Mutating a minibinder against a Campylobacter jejuni nuclease

The target was the putative pre-16S rRNA nuclease of Campylobacter jejuni subsp. jejuni serotype O:6.

Target sequence: MRALALDVGLKRIGVALCIDKKIALPLDAVLRKNRNQAANEIKNLLKIHEISLLIVGIPKGGSSEEEMTRRIKHFVSLLEFDKEICFVDESGTSKEALGYGVANTRKKDGKLDSLSAFIMIKDYFAL

Starting minibinder sequence: DDDNVYLESSGINAYKDGIKVPLIVPGPMTFKEFKEEFAKDVVKIVLESFKKYGFSEEFIKKLLQ

Computed backbone of the complex, before any changes:
Amino acid sequence: MRALALDVGLKRIGVALCIDKKIALPLDAVLRKNRNQAANEIKNLLKIHEISLLIVGIPKGGSSEEEMTRRIKHFVSLLEFDKEICFVDESGTSKEALGYGVANTRKKDGKLDSLSAFIMIKDYFAL
Amino acid sequence: DDDNVYLESSGINAYKDGIKVPLIVPGPMTFKEFKEEFAKDVVKIVLESFKKYGFSEEFIKKLLQ
């Protein structure tokens, strides 16, 4: 079984892969250049890796939590994924991601976003 | 200057300039054991991750031997 984790941001989507509940690693983030381009790139990843579980981070807390959750669920609906989808609390993942020492991850390449998705997998499977 | 790759229960503790590579694998194992246990497409995915985090082609070639 393979799981894909998404950290859905406004400009970038962090991506990570879990294989057989044993192996976890970050993948390249997807830049959101236009509305459907990012969804198509994620659909391709879901197909290529034969994903059976999609893990999606949802921000907890803050005055905009409901609006952000709605936007994230709308994006996920665009994926037309017909297998299991699980929404998880992504709070604290960015702090742990900084511990991996990916220098200059504040750049707009999405490495920090994908590390956050990687940490969601780590937490979800207790790895 | 030594790029050490150690396989532990919480992942491979590969060091590049003292920086831990974000990769989790099951239990303690060598990379040779990892290659024998897992399918080639899985191994390829992990090796591409090493390249992304700055390990040289020469180092990766040594891991494959």

All structures and binding effects described here were predicted by computation, and none was measured in an experiment.

The first design carried I45W, in the binder's second helix, and ranked about the same as the starting design. The isoleucine had rested against target L17 and L25. The tryptophan kept L17, left L25 and reached R2, I19 and H49 of the target. The site seemed to have room for a larger hydrophobic side chain without rewarding it, and I45 stayed.

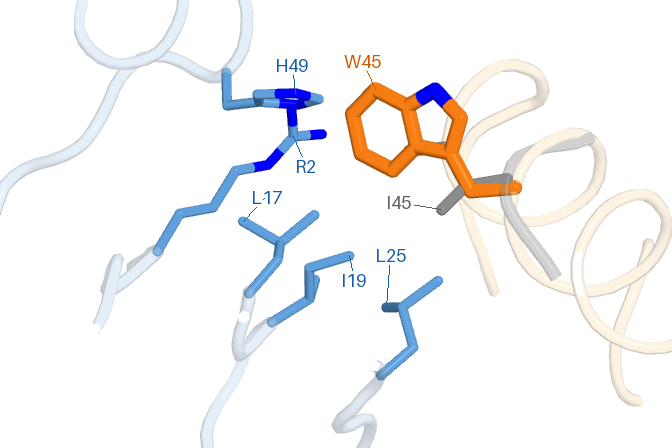
I45W is shown with target R2, L17, I19, L25 and H49, with the old side chain in gray, the new one in orange and target residues in blue. Throughout, dashed lines are the polar contacts of just the one model drawn; the text goes by what most predictions agree on, which may be fewer bonds.

K40D, a charge reversal in the same helix, left the ranking essentially unchanged. Neither side chain had a lasting contact with the target, which may be why the charge mattered so little. Contacts appeared elsewhere, including a hydrogen bond from the backbone of binder G11 to target Y100, but brought no advantage. The mutation was dropped.

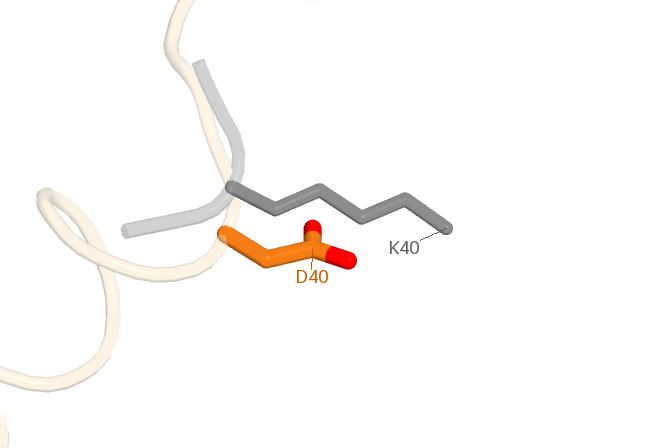
K40D is shown with no target residue near enough to be drawn.

With V25I, in a binder loop, the design ranked level with the start. Valine only grazed target K22, and isoleucine did the same. The extra carbon apparently found no further surface to cover, so valine was retained.

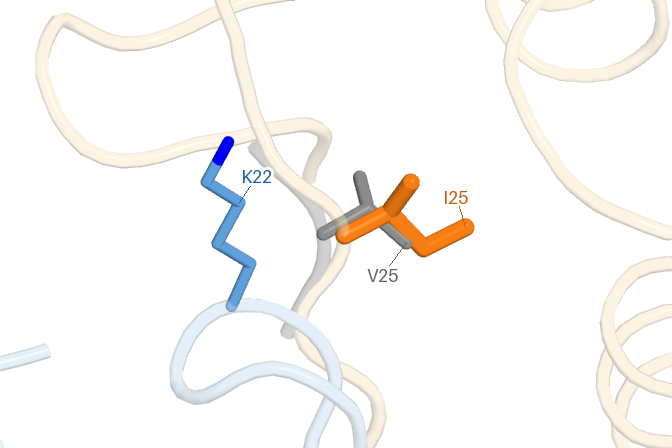
V25I is shown beside target K22.

I19N, in the binder's second strand, was predicted neither to stabilize nor to destabilize the complex appreciably. Both residues lay against target G101, and elsewhere binder F38 gained a contact with target K22. Since a polar amide served as well as a hydrocarbon, this position probably depended little on hydrophobic burial. The mutation was not kept.

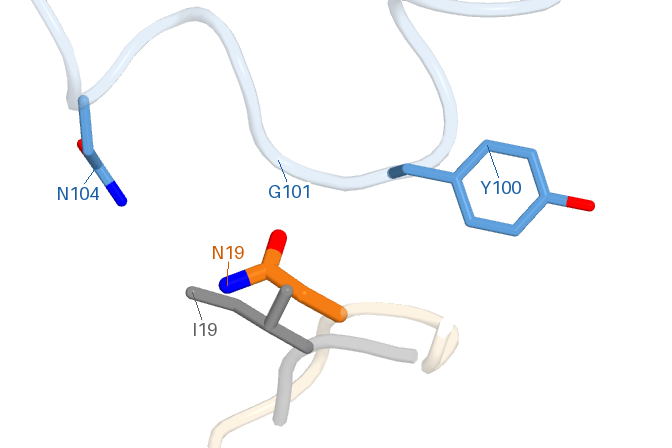
I19N is shown with target Y100, G101 and N104.

A39P, in the loop leading into the binder's second helix, also ranked about the same as the start. Alanine had no consistent target contact, and proline just brushed target R2. Binder P22 picked up target V102, while binder F34 lost target I23. The loop seemed to tolerate the more rigid residue without benefiting, and A39 remained.

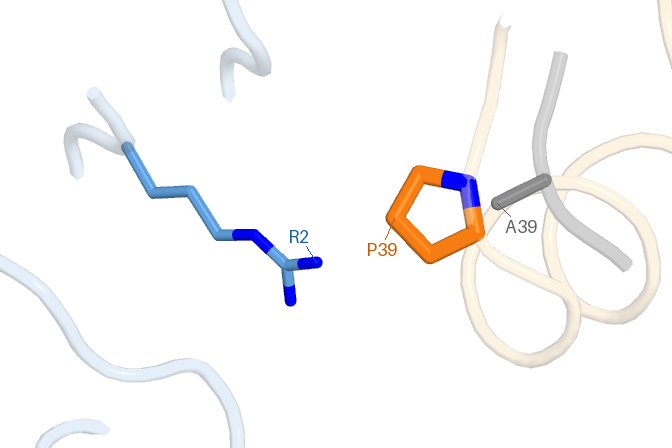
A39P is shown near target R2.

The binder loop mutation P26D made no real difference to the ranking. Proline had leaned on target K22. Aspartate kept that contact, reached target L127 and formed a hydrogen bond between its backbone and that of K22. Unlike proline, aspartate has a backbone NH to donate, but the cost of a looser loop or a partly buried charge may have offset any gain. The proline stayed.

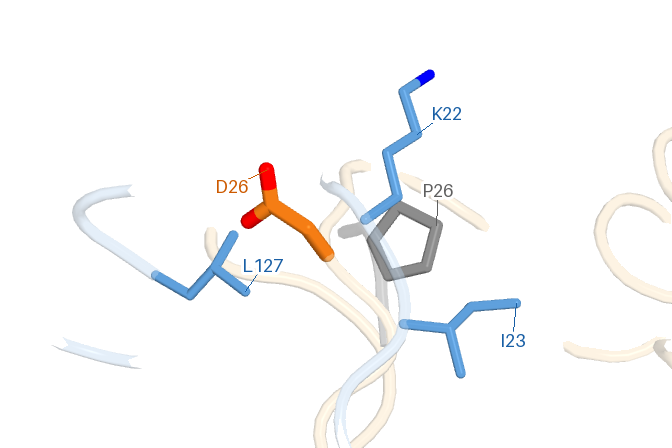
Binder P26D is shown with target K22, I23 and L127.

I24V, in the same loop, ranked on a par with the starting design. Binder I24 formed a backbone-to-backbone hydrogen bond with target A24 and nestled among A24, F118, K122 and L127 of the target. Valine preserved all of this, and the backbone of binder S10 gained a hydrogen bond to target K122. The shorter side chain appeared sufficient, but it was not adopted.

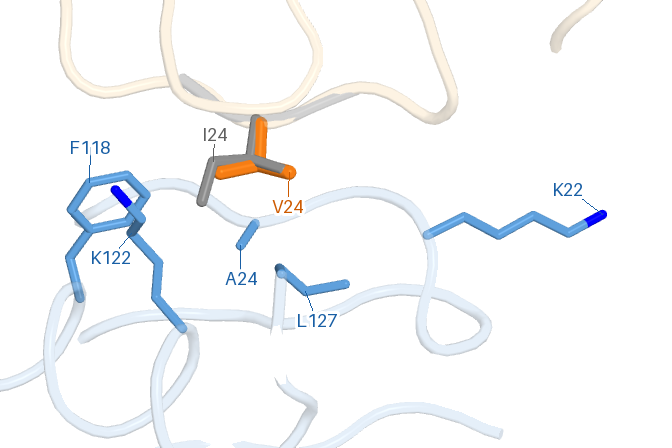
I24V is shown among target K22, A24, F118, K122 and L127.

Binder P26Y was predicted to destabilize the complex severely. Where the proline had sat against target K22, no contacts could be trusted for tyrosine, because the binder's placement on the target became uncertain. Since proline and aspartate had both been acceptable, the aromatic ring may have been too bulky, though so doubtful a structure could not confirm this. The start remained the best design so far.

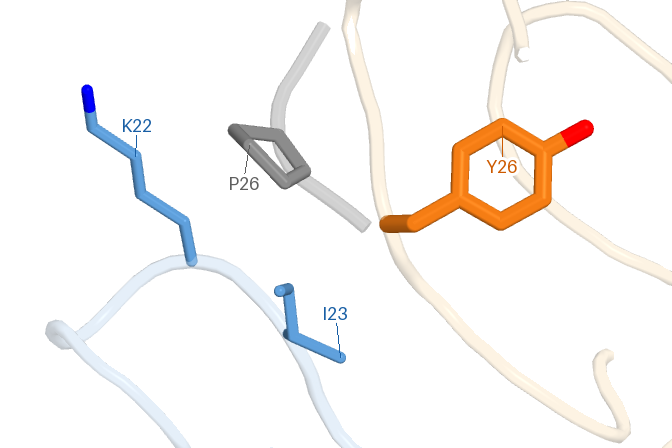
Binder P26Y is shown with target K22 and I23, with the old binder superimposed on the new pose.

I24A ranked about the same as the start. Even alanine kept the backbone hydrogen bond to target A24 and the same neighbors as isoleucine. Elsewhere, binder I12 gained target Y100 and K122, while the salt bridge from binder D41 to target R2 was among the contacts lost. Together with I24V, this suggested that side-chain size mattered little here as long as the backbones stayed paired. I24 was retained.

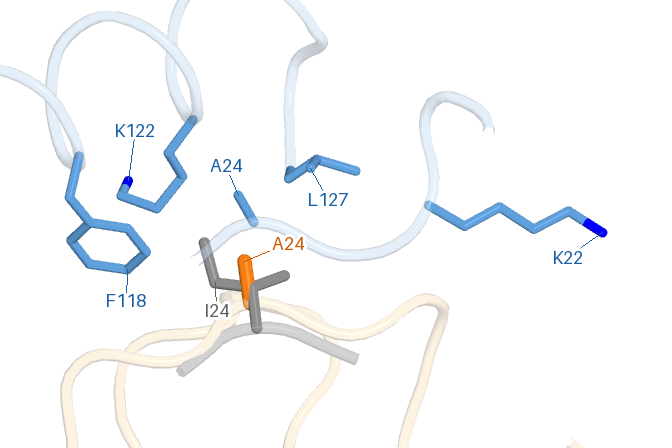
I24A is shown among target K22, A24, F118, K122 and L127.

K52M, in the binder's second helix, was predicted to stabilize the complex greatly. Lysine had formed a salt bridge with target D28. Methionine instead lay along target P26, L27 and D28, and its backbone made a hydrogen bond to target K111. Binder I12 also met target Y100, and binder K20 shifted from Y100 to target V102. Exposed salt bridges often contribute little because water competes for both charges, so a flexible, nonpolar chain covering this stretch may have been worth more. Removing a positive charge near target K111 could also have helped. This became the best design so far, and K52M was carried forward.

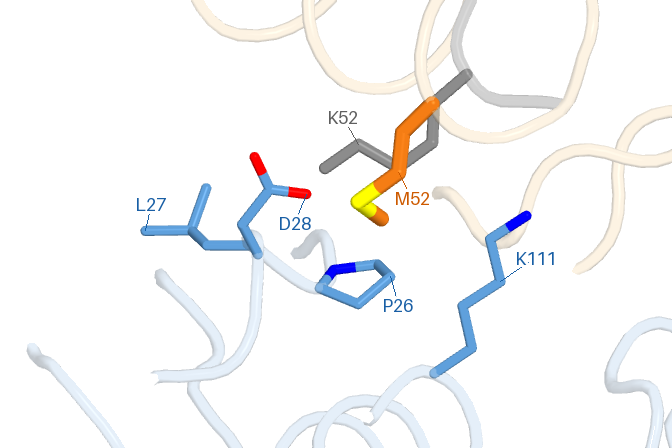
K52M is shown with target P26, L27, D28 and K111.

Adding I12V, in the binder's first strand, left the ranking about where K52M had put it. Valine touched target Y100 and V102 just as isoleucine had, so the missing carbon seemed dispensable. Small shifts elsewhere, such as binder I45 gaining target I19 and binder M52 losing target P26, had no evident net effect. The mutation was set aside.

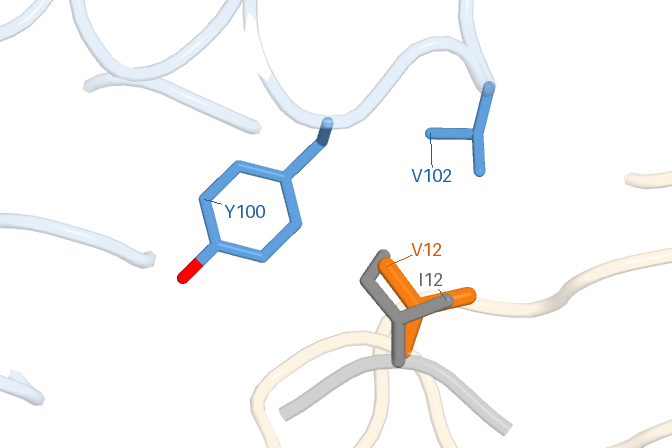
I12V is shown beside target Y100 and V102.

I12K, at the same position, ranked slightly better than the best design so far. Lysine left target Y100 and V102, lay against target K122 and formed a hydrogen bond to the backbone of target L127. Its long chain and terminal amine allow a polar contact that neither isoleucine nor valine can make, which may account for the small gain. I12K was carried forward with K52M.

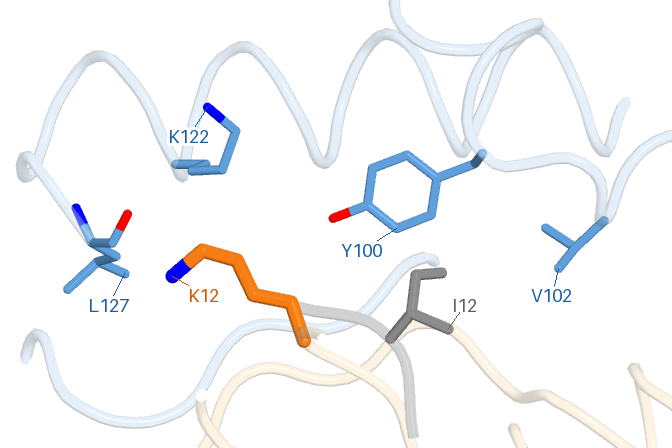
I12K is shown with target Y100, V102, K122 and L127.

N13V, at the next position along that strand, was predicted to destabilize the complex. Asparagine had no persistent target contact, whereas valine settled against target Y100. However, binder K12 lost its contacts with target K122 and L127, and binder Y53 lost target K111. The new hydrophobic contact may have come at the price of a poorer fit elsewhere, and N13 stayed.

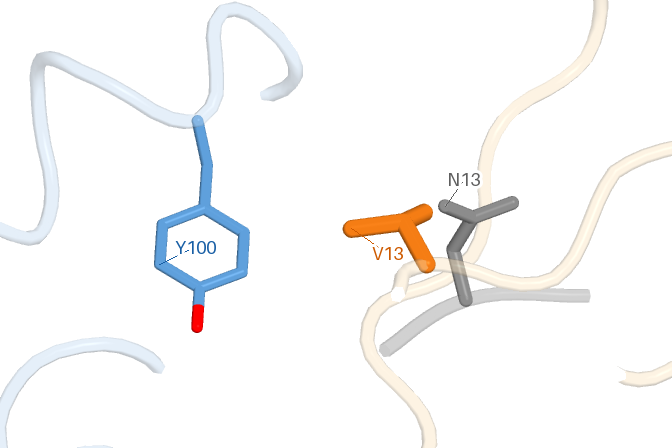
N13V is shown beside target Y100.

The design with Y53L, in the binder's second helix, ranked far worse. Tyrosine had spanned target P26, V102 and K111. Leucine kept P26 and V102 and formed a backbone hydrogen bond with target A103, but no longer reached K111. The binder's strands also changed partners: its N13 and K20 gained hydrogen bonds to target Y100 and G101, respectively, while its K12 lost target K122 and L127. The new hydrogen bonds apparently could not replace the reach and broad face of the aromatic ring, so Y53 was kept.

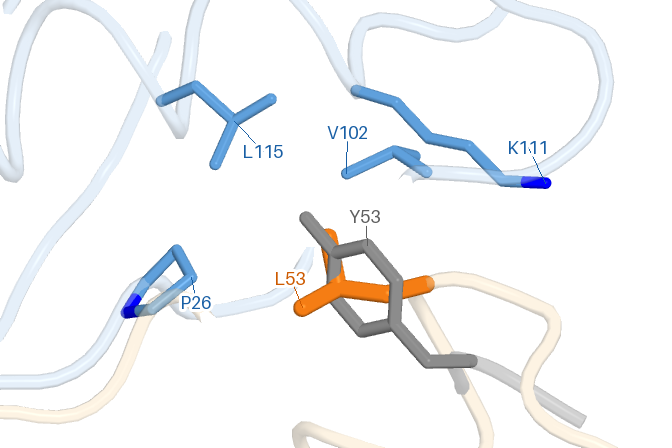
Y53L is shown with target P26, V102, K111 and L115.

V25R ranked worse than the best design so far. Valine had made only glancing contact with target K22, and arginine did little more, skimming target K22 and I23. Farther away, binder I45 lost target L17 and L25, although binder V46 took up L25 and binder N13 engaged target Y100. Since isoleucine had been harmless here, a positive charge beside target K22 was a plausible cause. The mutation was discarded.

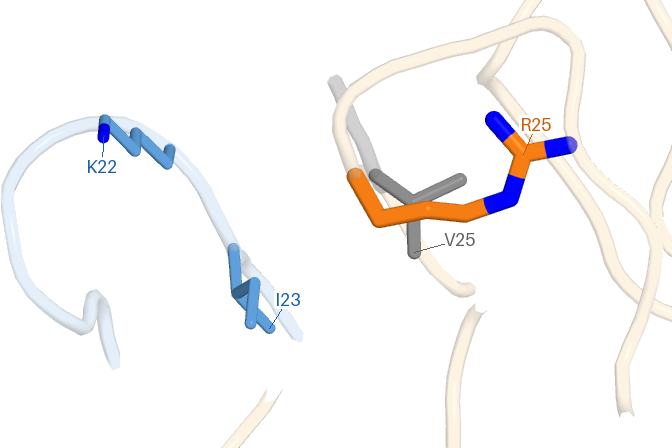
V25R is shown near target K22 and I23.

D2P, in the loop at the binder's N terminus, was predicted to stabilize the complex. Neither residue had a sustained contact with the target. Elsewhere, binder K12 lost target K122 and L127 and binder P22 lost target V102, so the contacts did not explain the improvement. An indirect effect of stiffening the terminus or removing its charge was possible. D2P joined I12K and K52M in the best design so far.

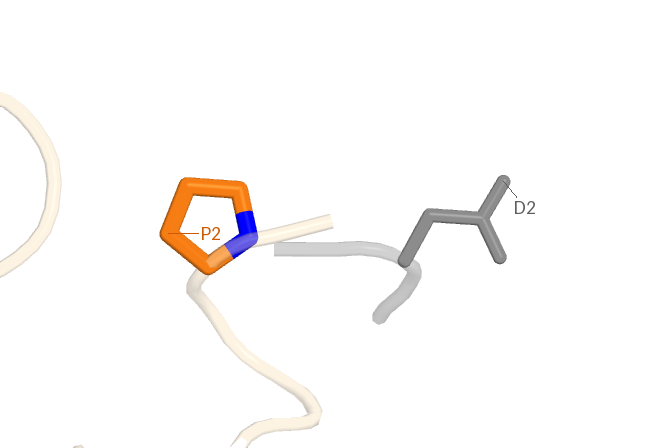
D2P is shown with the old binder superimposed on the new pose and no target residue near enough to be drawn.

F38W, in the loop between the binder's helices, ranked far worse. Phenylalanine had rested on target I23, and tryptophan spread onto target D20 and K22 as well. Contacts around target Y100 were rearranged, binder K20 lost target V102, and binder Y53 lost target K111. The larger ring touched more of the target, but it may have shielded charged residues from water or nudged the binder out of position. F38 was retained.

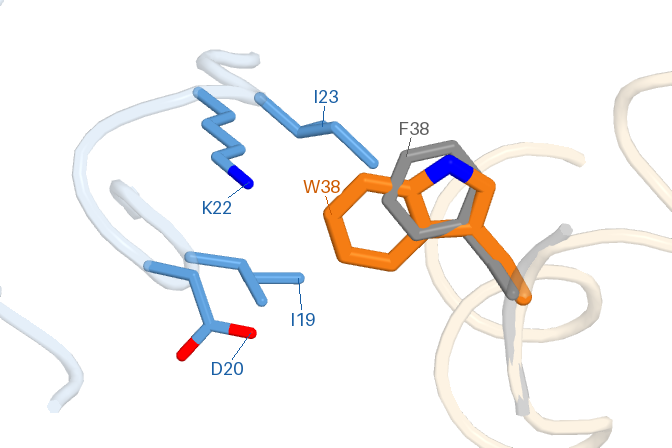
F38W is shown with target I19, D20, K22 and I23.

M52H was predicted to destabilize the complex relative to the best design so far. Methionine had covered target L27 and D28. Histidine stayed against D28, formed a hydrogen bond to it and kept the backbone hydrogen bond to target K111, but gave up L27. Binder Y53 also lost target P26, and binder K12 and P22 lost target Y100. Like the original lysine, histidine offered D28 a polar partner and fared worse than methionine, suggesting that nonpolar contact extending to L27 mattered more. M52 stayed.

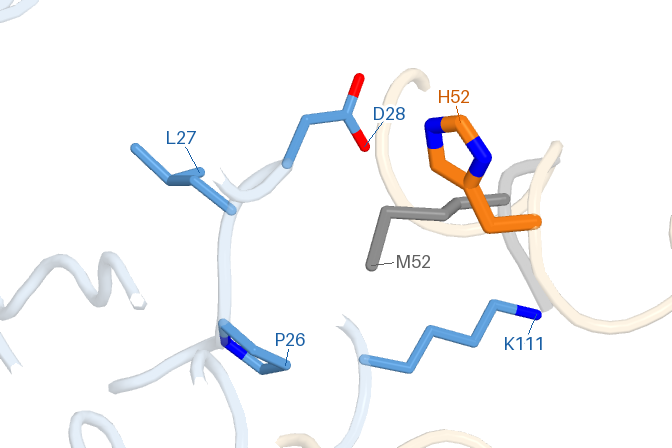
M52H is shown with target P26, L27, D28 and K111.

The best design overall combined D2P, I12K and K52M. It ranked far better than the starting design, and its interface was predicted with confidence.

Final minibinder sequence: DPDNVYLESSGKNAYKDGIKVPLIVPGPMTFKEFKEEFAKDVVKIVLESFKMYGFSEEFIKKLLQ

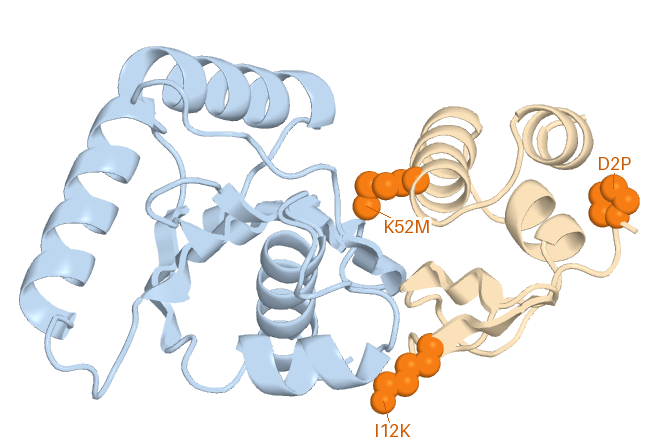
The whole final complex is shown with the target in pale blue, the binder in pale orange and the side chains changed by D2P, I12K and K52M as orange spheres.

Against this target, the predictions favored a largely nonpolar interface, with the clearest preferences in the binder's second helix. Position 52 did best as a flexible, uncharged methionine over target L27 and D28, and position 53 as an aromatic tyrosine spanning target P26, V102 and K111. In the same helix, binder I45 covered target L17, L25 and H49 and tolerated tryptophan. Binder V42 met target I19 and binder D41 formed a salt bridge with target R2, though neither was varied. Binder F34 and F38 shared target I23, with phenylalanine much preferred to tryptophan at 38.

Along the binder's second strand and the following loop, its K20 met target V102 and its P22 sat among target P26, Y100, L115 and F118, both untested by mutation. Binder position 24 paired its backbone with target A24 and accepted isoleucine, valine or alanine, while position 26 accepted a compact proline or aspartate beside target K22. Lysine was slightly favored at binder position 12, although it ended up against target Y100 without its earlier hydrogen bond, and proline was favored at position 2 for no visible reason.

The predictions argued against bulkier rings at binder positions 26 and 38, leucine at 53, lysine or histidine at 52, arginine at 25 and valine at 13. Several of these added contacts or hydrogen bonds and still ranked worse, so what the models appeared to favor was a side chain that suited its own patch of the target without disturbing the fit of the rest.